Antibody mutations at a predicted interface with antitermination protein Q

The target is bacteriophage antitermination protein Q from Salmonella enterica, possibly a single domain of it.

Target sequence: HTYMNHMLICEYLWLQMHDRLRASRKRITDDMTGNLIALAGIMTWNAGQLMSGKENAEIFAPSYAAQEIGVSDKAWWKSYKKHWKFMYDKCAELDLNALEKLMKKI

Starting antibody Fv, with each chain numbered sequentially: VH: EVQLVQSGAEVKEPGSSVKVSCKASGGELRYYALSWVRQAPGQGLEWMGVIMEVFGIPNYAQKFQGRVTITADESTTTVYMELSSLRSDDTALYYCARSAFPFFGPYFGSNQFDPWGQGTLVTVSS VL: AIRMTQSPSSLSASVGDRVTITCRASQSIRNYLNWYQQKPGKAPKVLIYGASNLQSGVPSRFSGSGSGTDFTLTISRLQPEDFATYYCQQARSKLYSFGGGTKVEIK

Predicted complex (target, then binder):
């Protein structure tokens, strides 16, 4: 779990999120954009912890993520929770794709 | 070992703009944050804003919102800071500095500013 | 933005003295606090990151402590090369901020 590996996954999540936002045609503020990039970083940490195989992997719950980026509970439920779920699903999809590539090399 | 090399000193008239460059050598900037920090004569350090080249999205201190623009040129590994509507209290030494991912400093690794550029003196005549 | 209050603004000390500098955040920044040293005409240099972690190449006489809102930089035995200005910096918020600085001068 290196800094560069973290950034590559975070970039992937952001590109997926950016495509999703563009498809929705919903305009978002620069502040919200910065918050979503931060959430991609937190989700990348969680994904790295879960993929490490550690028995006591330390991950951030959604409420902690909301607190870390400094948004209210109301803002989280209204504006951010759906994006957090989207990024979670993309990390799960990424993990499955990595497993499939490994199996093909066997 | 990345080094940050900034453009030379500038003397500007009030109301004009200045654009300072910060070029990285011996390393990359794409996956790092690049901040601009200024220091007026005899004063402390004042953070102005940051850009992460990979995301292409800058964030600015409220004091400078509307006057500062930070951009990156990936092809030359260079970041620029432009400050408009200059006034005499903008006279300062302007630094660029690199850090890791700005929202998860010590927990994901170190996010301290290291290295710093050598500084660019901008003098706004009064 | 998170406001950082650093004290004292200046102090006089002799070689060999134990020096402490404090930094207070307007809200909790947990351990996301860095310390820098700056000498005249030079860019700042990182000393401590994450409140208490010594940057590589920094002498062990420097140490940092604290969490939440209150932080301390300590120089256990001041050396001639330690006369400089010291800054704290919060790294919790996406909008960083510095303390006002502490100038350490020869007594």
């Amino acid at each position: 779990h290196t800094y560069m590996n973290h950034m590559l996954i975070c970039e992937y999540l952001w590109l997926q999120m950016h495509d999703r936002l563009r498809a929705s045609r919903k305009r978002i503020t620069d502040d919200m954009t910065g918050n979503l990039i931060a959430l991609a970083g937190i989700m990348t940490w969680n994904a790295g912890q879960l993929m490490s195989g550690k028995e006591n992997a330390e991950i951030f719950a959604p409420s902690y993520a909301a607190q870390e980026i400094g948004v209210s509970d109301k803002a989280w439920w209204k504006s951010y929770k759906k994006h957090w779920k989207f990024m979670y699903d993309k990390c799960a999809e990424l993990d499955l794709n990595a497993l499939e590539k490994l199996m093909k090399k066997i | 070992e990345v080094q940050l090399v900034q453009s030379g000193a500038e003397v500007k008239e009030p109301g004009s703009s200045v654009k300072v460059s910060c070029k990285a050598s011996g390393g990359e900037l794409r996956y790092y944050a690049l901040s601009w920090v200024r220091q007026a004569p005899g004063q402390g350090l004042e953070w102005m804003g940051v850009i992460m080249e990979v995301f292409g999205i800058p964030n600015y201190a409220q004091k400078f919102q509307g006057r500062v623009t930070i951009t990156a040129d990936e092809s030359t590994t260079t970041v620029y800071m432009e400050l408009s509507s200059l006034r005499s209290d903008d006279t300062a030494l302007y630094y660029c500095a690199r850090s890791a991912f700005p929202f998860f400093g010590p927990y994901f690794g170190s996010n301290q500013f290291d290295p710093w550029g050598q500084g660019t003196l901008v003098t706004v005549s009064s | 933005a998170i406001r950082m209050t650093q004290s004292p603004s200046s102090l006089s000390a002799s070689v060999g003295d134990r020096v402490t500098i404090t930094c207070r955040a307007s809200q909790s920044i947990r351990n996301y606090l860095n310390w820098y040293q700056q000498k005249p005409g030079k860019a700042p240099k990182v000393l401590i990151y994450g409140a208490s972690n010594l940057q590589s190449g920094v002498p062990s006489r420097f140490s940092g402590s604290g969490s939440g809102t209150d932080f301390t930089l300590t120089i256990s035995r001041l050396q001639p090369e330690d006369f400089a200005t010291y800054y704290c910096q919060q790294a919790r918020s996406k909008l960083y901020s510095f303390g006002g600085g502490t100038k350490v001068e020869i007594k």

The structures and binding outcomes described here all come from computational prediction, and none is measured.

The first mutant, heavy Y32→M / heavy A100→W, ranks lower than the starting design. Both original residues, in CDR-H1 and CDR-H3 respectively, rest against target Y3. The tryptophan keeps that contact, but the methionine does not, and heavy Y107 and F108 lose target F60 and H6. Removing one ring and adding a larger one nearby may disturb the fit around target Y3. The starting design remains the current lead.

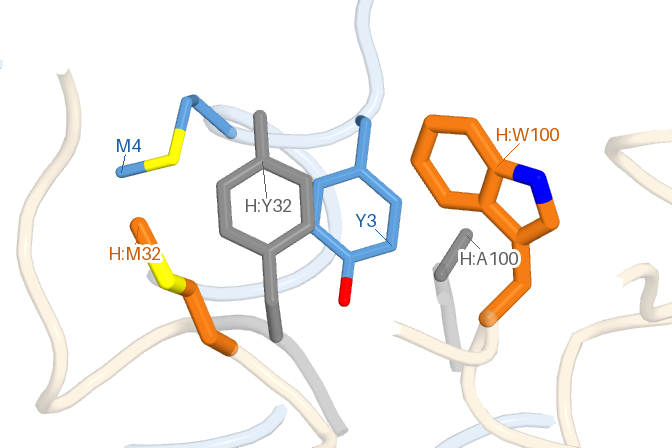
Heavy Y32→M / heavy A100→W near target Y3 and M4, with old side chains gray, new ones orange and target residues blue. In every panel, a dashed line is a polar contact in that particular model; the discussion ignores those that don't recur across predictions.

For heavy A100→S / heavy F104→W, the predicted effect is positive. Serine stays small and remains against target Y3. The tryptophan leaves the phenylalanine's partners, target I42 and F60, for Y3 and H6. Elsewhere in CDR-H3, F103 gains a backbone hydrogen bond to target H6 and P106 meets target W45, although heavy Y107 and F108 again lose target F60 and H6. The benefit may come from this rearrangement of the loop. Both mutations enter the current lead.

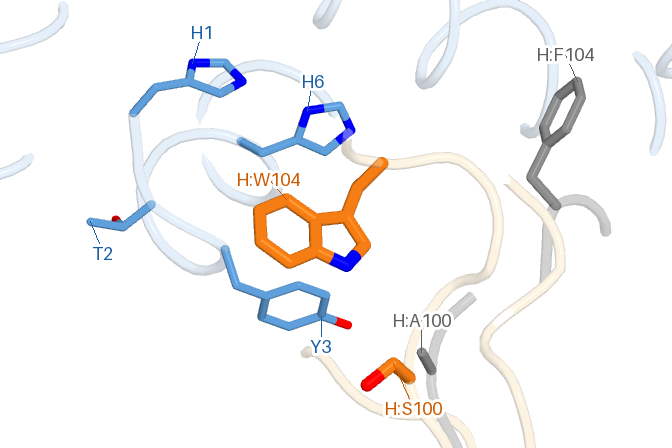
Heavy A100→S / heavy F104→W near target T2, Y3 and H6, with the old binder overlaid on the new pose.

Heavy Y31→F / heavy F108→Y ranks far lower than the current lead. In CDR-H1, phenylalanine keeps the packing against target M4, M7, L8 and E11 but lacks the hydroxyl that hydrogen-bonds to E11. The new tyrosine in CDR-H3 moves from target I42, F60 and E68 to Y3 and H6. The pose shifts, and heavy F101 loses target C10, I37 and G41. Either hydroxyl change could be responsible.

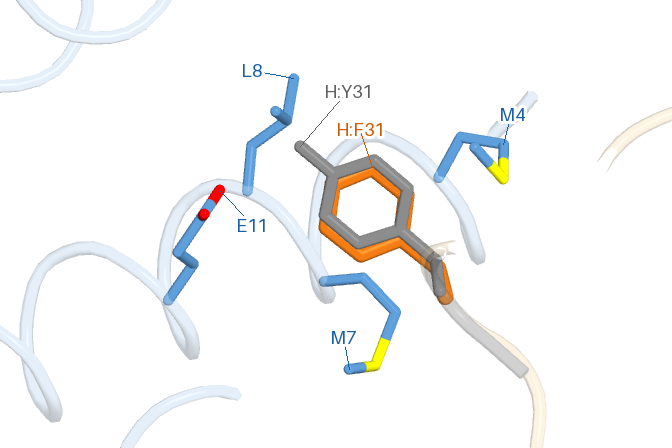
Heavy Y31→F beside target M4, M7, L8 and E11.

The predicted effect of heavy F55→M / heavy F103→I is strongly negative. In the current lead, F55 of CDR-H2 lies against target M7, C10, W14 and I37, while heavy F103 covers target A38, G41 and I42. The mutant cannot be placed reliably on the target. Both replacements are hydrophobic, which suggests that this helical surface needs the shape of at least one of the rings.

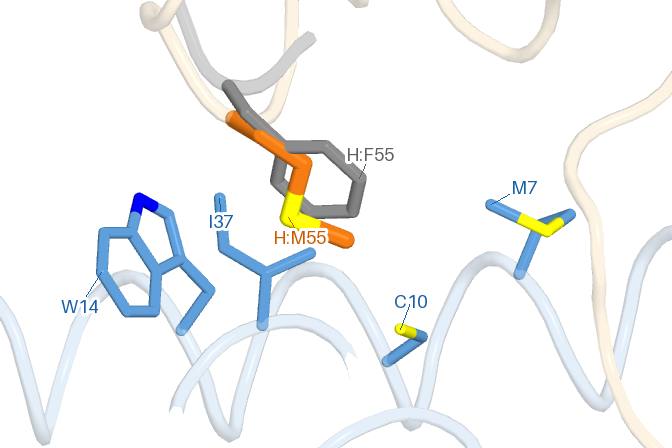
Heavy F55→M with target M7, C10, W14 and I37.

Heavy F55→N / heavy S100→D also ranks far lower, again without a dependable pose. Asparagine puts a short polar amide where the ring met a largely nonpolar patch, and aspartate brings a charge to the contact with target Y3. Either could be costly to bury.

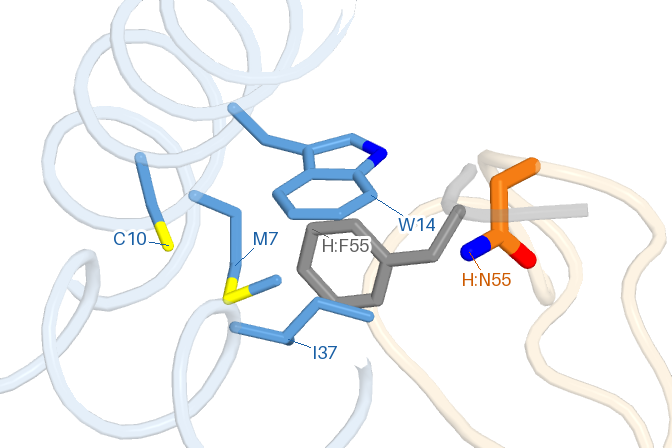
Heavy F55→N overlaid on the earlier pose, beside target M7, C10, W14 and I37.

With heavy F108→Y / light Y32→R, the predicted effect is negative. The arginine in CDR-L1 replaces a hydrogen bond to target E68 with a salt bridge. However, heavy Y108 makes no lasting contact with the target, and heavy F101 and F103 lose target G41 and I42. The new charge pair apparently does not compensate for the lost packing.

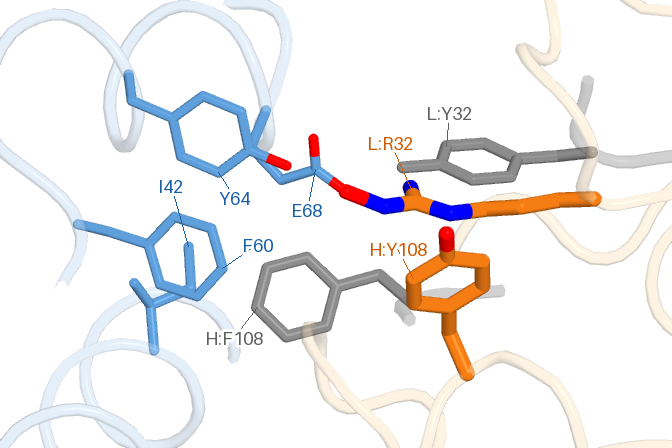
Heavy F108→Y / light Y32→R near target I42, F60, Y64 and E68.

Heavy F101→L / light R30→P ranks far below the current lead. Leucine in CDR-H3 keeps the backbone hydrogen bond to target Y3 and the contact with M7, but no longer reaches C10, I37 or G41. Proline in CDR-L1 removes a salt bridge to target E68, and light R92 loses its hydrogen bond to that residue's backbone. Both chains give up contacts, so the cost cannot be assigned to one.

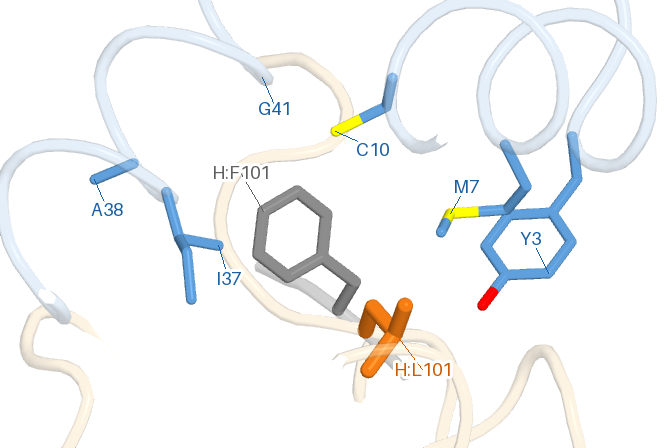
Heavy F101→L among target Y3, M7, C10, I37 and G41.

Heavy I57→Y / heavy F101→M ranks higher. In CDR-H2, isoleucine touched only target T33, whereas the tyrosine lies along T33, G34 and I37 and hydrogen-bonds to the backbone of D30. Heavy F108 also gains target W45. Methionine retains the same reduced contacts as leucine did, so the full reach of heavy F101 appears dispensable here, and the tyrosine is a plausible but unproven source of the gain. The current lead takes both mutations.

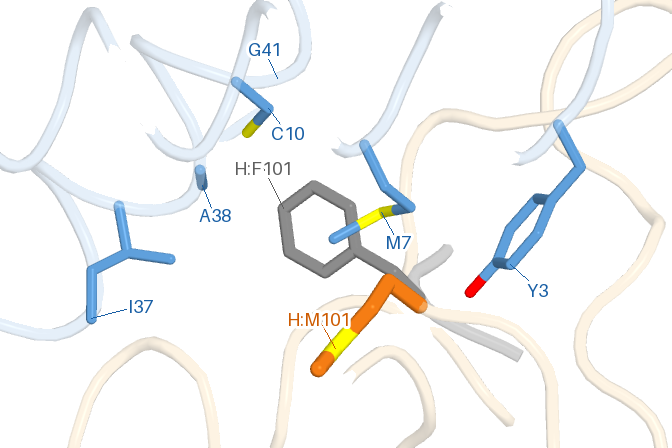
Heavy F101→M among target Y3, M7, C10, I37 and G41.

The predicted effect of heavy P58→T / heavy W104→P is positive. Position 58 in CDR-H2 has no persistent target contact with either residue. Proline at 104 exchanges the tryptophan's partners, target T2, Y3 and H6, for I42, F60, Y64 and E68. Heavy F103 extends to target C10 and I37 and heavy Y107 reaches target H6, while heavy F108 leaves target W45. Proline's restricted backbone may favor this arrangement of CDR-H3. This mutant becomes the current lead.

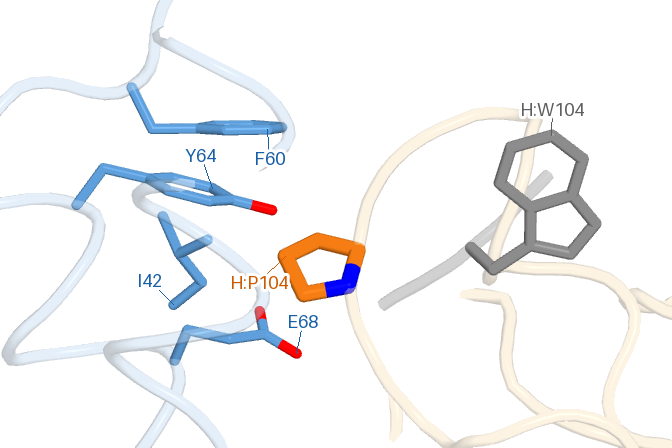
Heavy W104→P near target I42, F60, Y64 and E68, with the old binder overlaid on the new pose.

Heavy Y57→L / heavy G105→L ranks lower. Leucine at 57 only grazes target T33, G34 and I37, which the flat ring covered. In CDR-H3, the glycine had only marginal contact with target W45 and F60; its replacement meets target H6, while heavy Y107 loses that contact. The weaker coverage at 57 is a likely contributor.

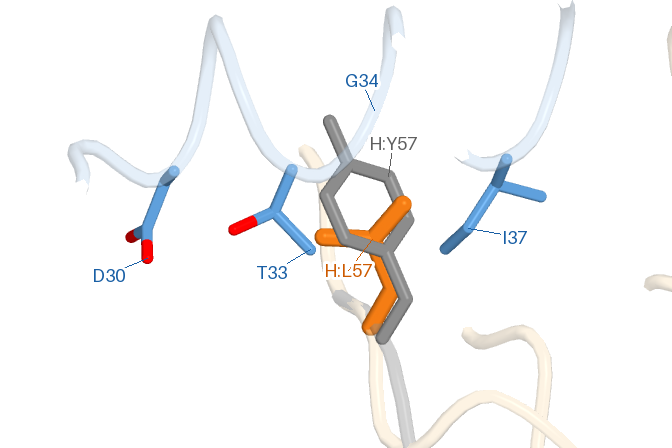
Heavy Y57→L beside target D30, T33, G34 and I37.

For heavy V54→F / heavy Y107→L, the predicted effect is strongly negative. The phenylalanine in CDR-H2 adds target W14 and L15 to valine's contact with E11, and the leucine keeps target H6 and W45. However, heavy Y31 loses target L8 and heavy F55 loses target M7. Crowding at 54 or the missing ring at 107 may matter, but the contacts do not explain so large a drop.

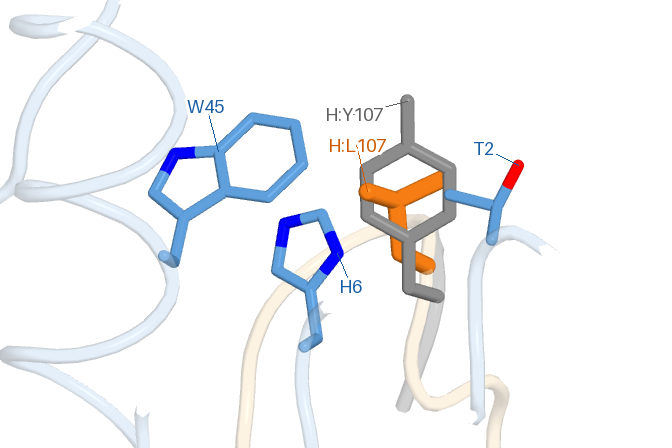
Heavy Y107→L near target T2, H6 and W45.

Heavy F55→R / heavy G105→L ranks far lower and yields no reliable pose. Arginine brings a flexible, charged side chain to the patch formed by target M7, C10, W14 and I37. Methionine and asparagine at 55 accompanied the same loss of pose, each with a different second mutation, which points to a need for the phenylalanine.

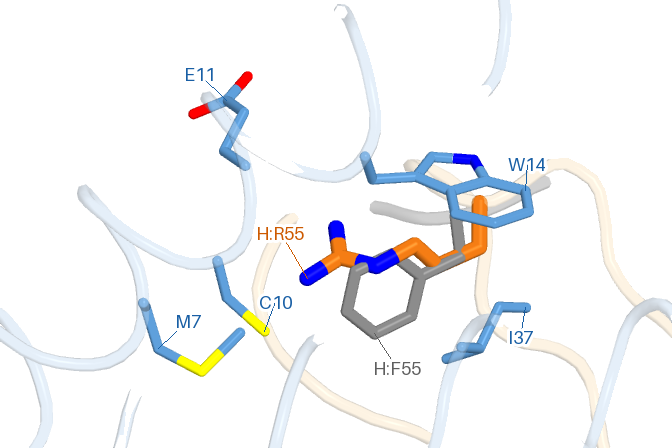
Heavy F55→R with target M7, C10, E11, W14 and I37.

Heavy P104→M / heavy G105→M ranks about level with the current lead and is not carried forward. Methionine at 104 leaves target I42, F60, Y64 and E68 for Y3, H6 and M7, while the one at 105 finds no stable partner. Heavy Y107 loses target H6, and heavy F108 gains target T2. The loop seems to allow alternative arrangements of similar predicted merit.

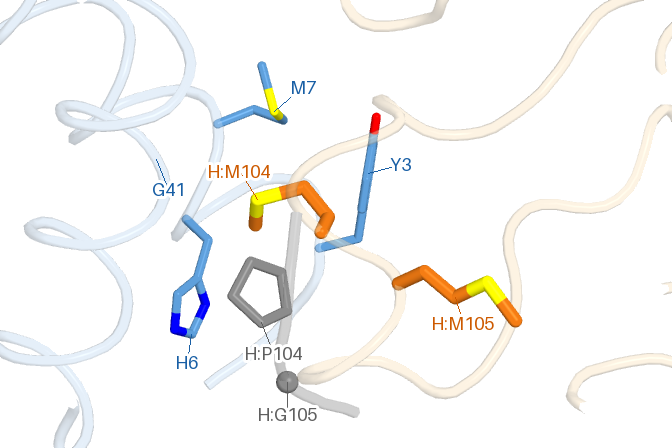
Heavy P104→M / heavy G105→M near target Y3, H6, M7 and G41, with the old binder overlaid on the new pose.

The predicted effect of heavy Y57→E / heavy Y107→H is negative. Glutamate keeps only target I37 from the tyrosine's patch. Histidine retains target H6 and W45 and adds a hydrogen bond to the backbone of G41. Meanwhile, light Y32, R92 and K94 lose contacts with target E68, Q67 and G34, respectively. As with leucine, reduced coverage at heavy 57 may contribute.

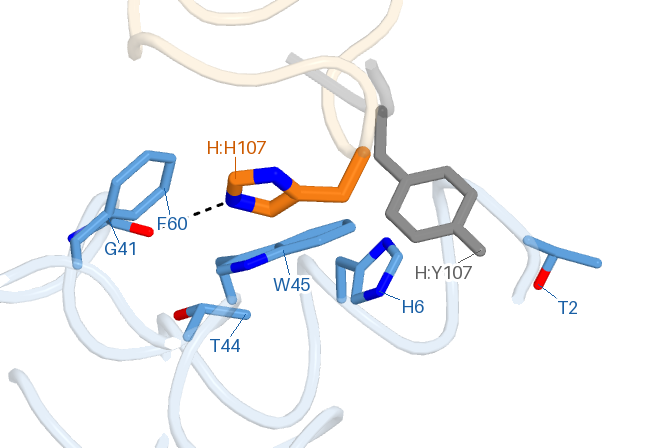
Heavy Y107→H near target H6, G41, T44 and W45.

With heavy V54→L / heavy F108→G, the predicted effect is neutral, and the current lead stands. Leucine maintains the contact with target E11, while glycine gives up the ring's packing against target Y3, H6 and M7. Heavy F55 loses target M7, but heavy F103 picks it up, and the backbone of heavy G105 hydrogen-bonds to target E68. Such adjustments may make the ring at 108 dispensable.

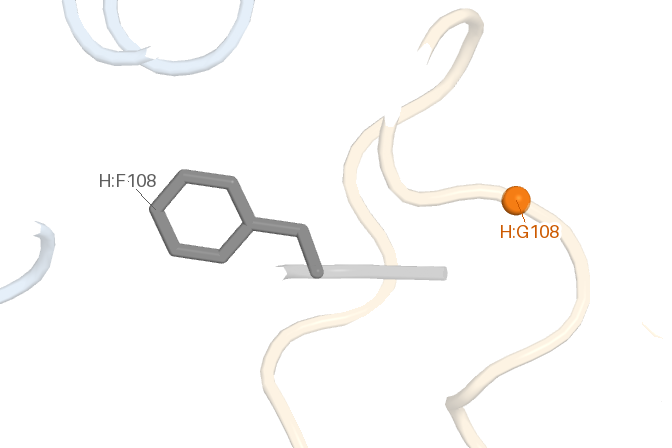
Heavy F108→G, with the old binder overlaid on the new pose and no target residue near enough to draw.

Heavy Y107→F / light Y32→H leaves the ranking essentially unchanged and is not adopted. Phenylalanine preserves the packing against target H6 and W45, and histidine preserves the hydrogen bond to target E68, although light R92 loses its bond to the backbone of target Q67. The hydroxyl at heavy 107 therefore appears unnecessary.

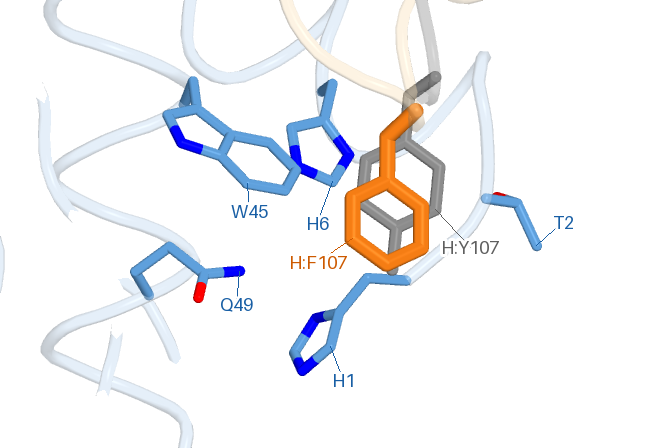
Heavy Y107→F near target T2, H6, W45 and Q49.

Heavy M101→N / heavy P104→Y ranks lower. Asparagine keeps the backbone hydrogen bond to target Y3 but sets a polar group against M7. The tyrosine leaves proline's patch for target Y3, H6, G41, T44 and W45, hydrogen-bonding to H6. Heavy F103 loses target C10 and G41, and heavy Y107 loses target H6. Since tryptophan and methionine were accommodated at 104, bulk alone is an unlikely explanation.

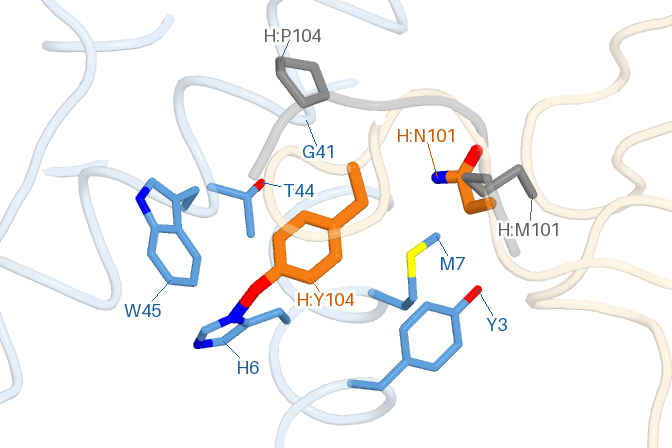
Heavy M101→N / heavy P104→Y near target Y3, H6, M7, G41 and W45, with the old binder overlaid on the new pose.

The best design overall carries heavy I57→Y / P58→T / A100→S / F101→M / F104→P and an unchanged light chain. It ranks far higher than the starting design, and its interface is predicted with confidence.

Final sequence: VH: EVQLVQSGAEVKEPGSSVKVSCKASGGELRYYALSWVRQAPGQGLEWMGVIMEVFGYTNYAQKFQGRVTITADESTTTVYMELSSLRSDDTALYYCARSSMPFPGPYFGSNQFDPWGQGTLVTVSS VL: AIRMTQSPSSLSASVGDRVTITCRASQSIRNYLNWYQQKPGKAPKVLIYGASNLQSGVPSRFSGSGSGTDFTLTISRLQPEDFATYYCQQARSKLYSFGGGTKVEIK

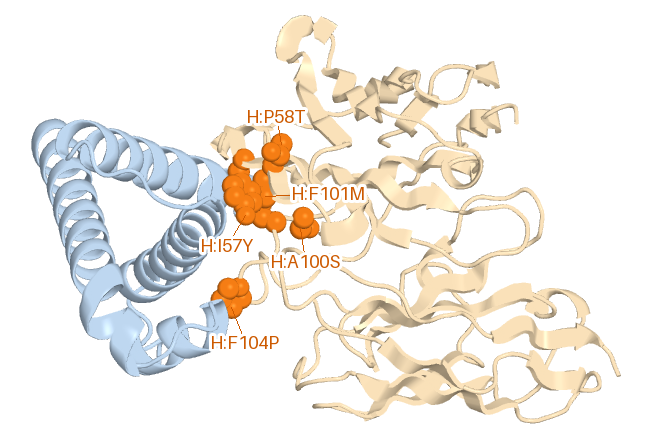
The final complex, with the target pale blue, the binder pale orange and side chains that differ from the start as orange spheres.

Because every mutant changes two residues, preferences at individual positions remain inferences. The predictions favor aromatic coverage of the target's helices: heavy F55 against target M7, C10, W14 and I37, heavy Y57 along target T33, G34 and I37, and heavy F103 over target C10, I37, A38 and G41. Heavy 107 suits tyrosine or phenylalanine against target H6 and W45. Around target Y3 and M7, the favored design has a small neutral residue at heavy 100 and methionine at 101. Proline at heavy 104 fits against target I42, F60 and Y64, although that position admits alternatives.

The polar contacts to retain are those of heavy R30 and Y31 with target E11, and of light R30 and a hydrogen-bonding residue at light 32 with target E68. The predictions argue most clearly against replacing heavy F55. They also disfavor mutants with leucine or glutamate at heavy 57, tryptophan or aspartate at 100, leucine at 105, or tyrosine at 108. An added contact tends not to help when the surrounding packing is lost.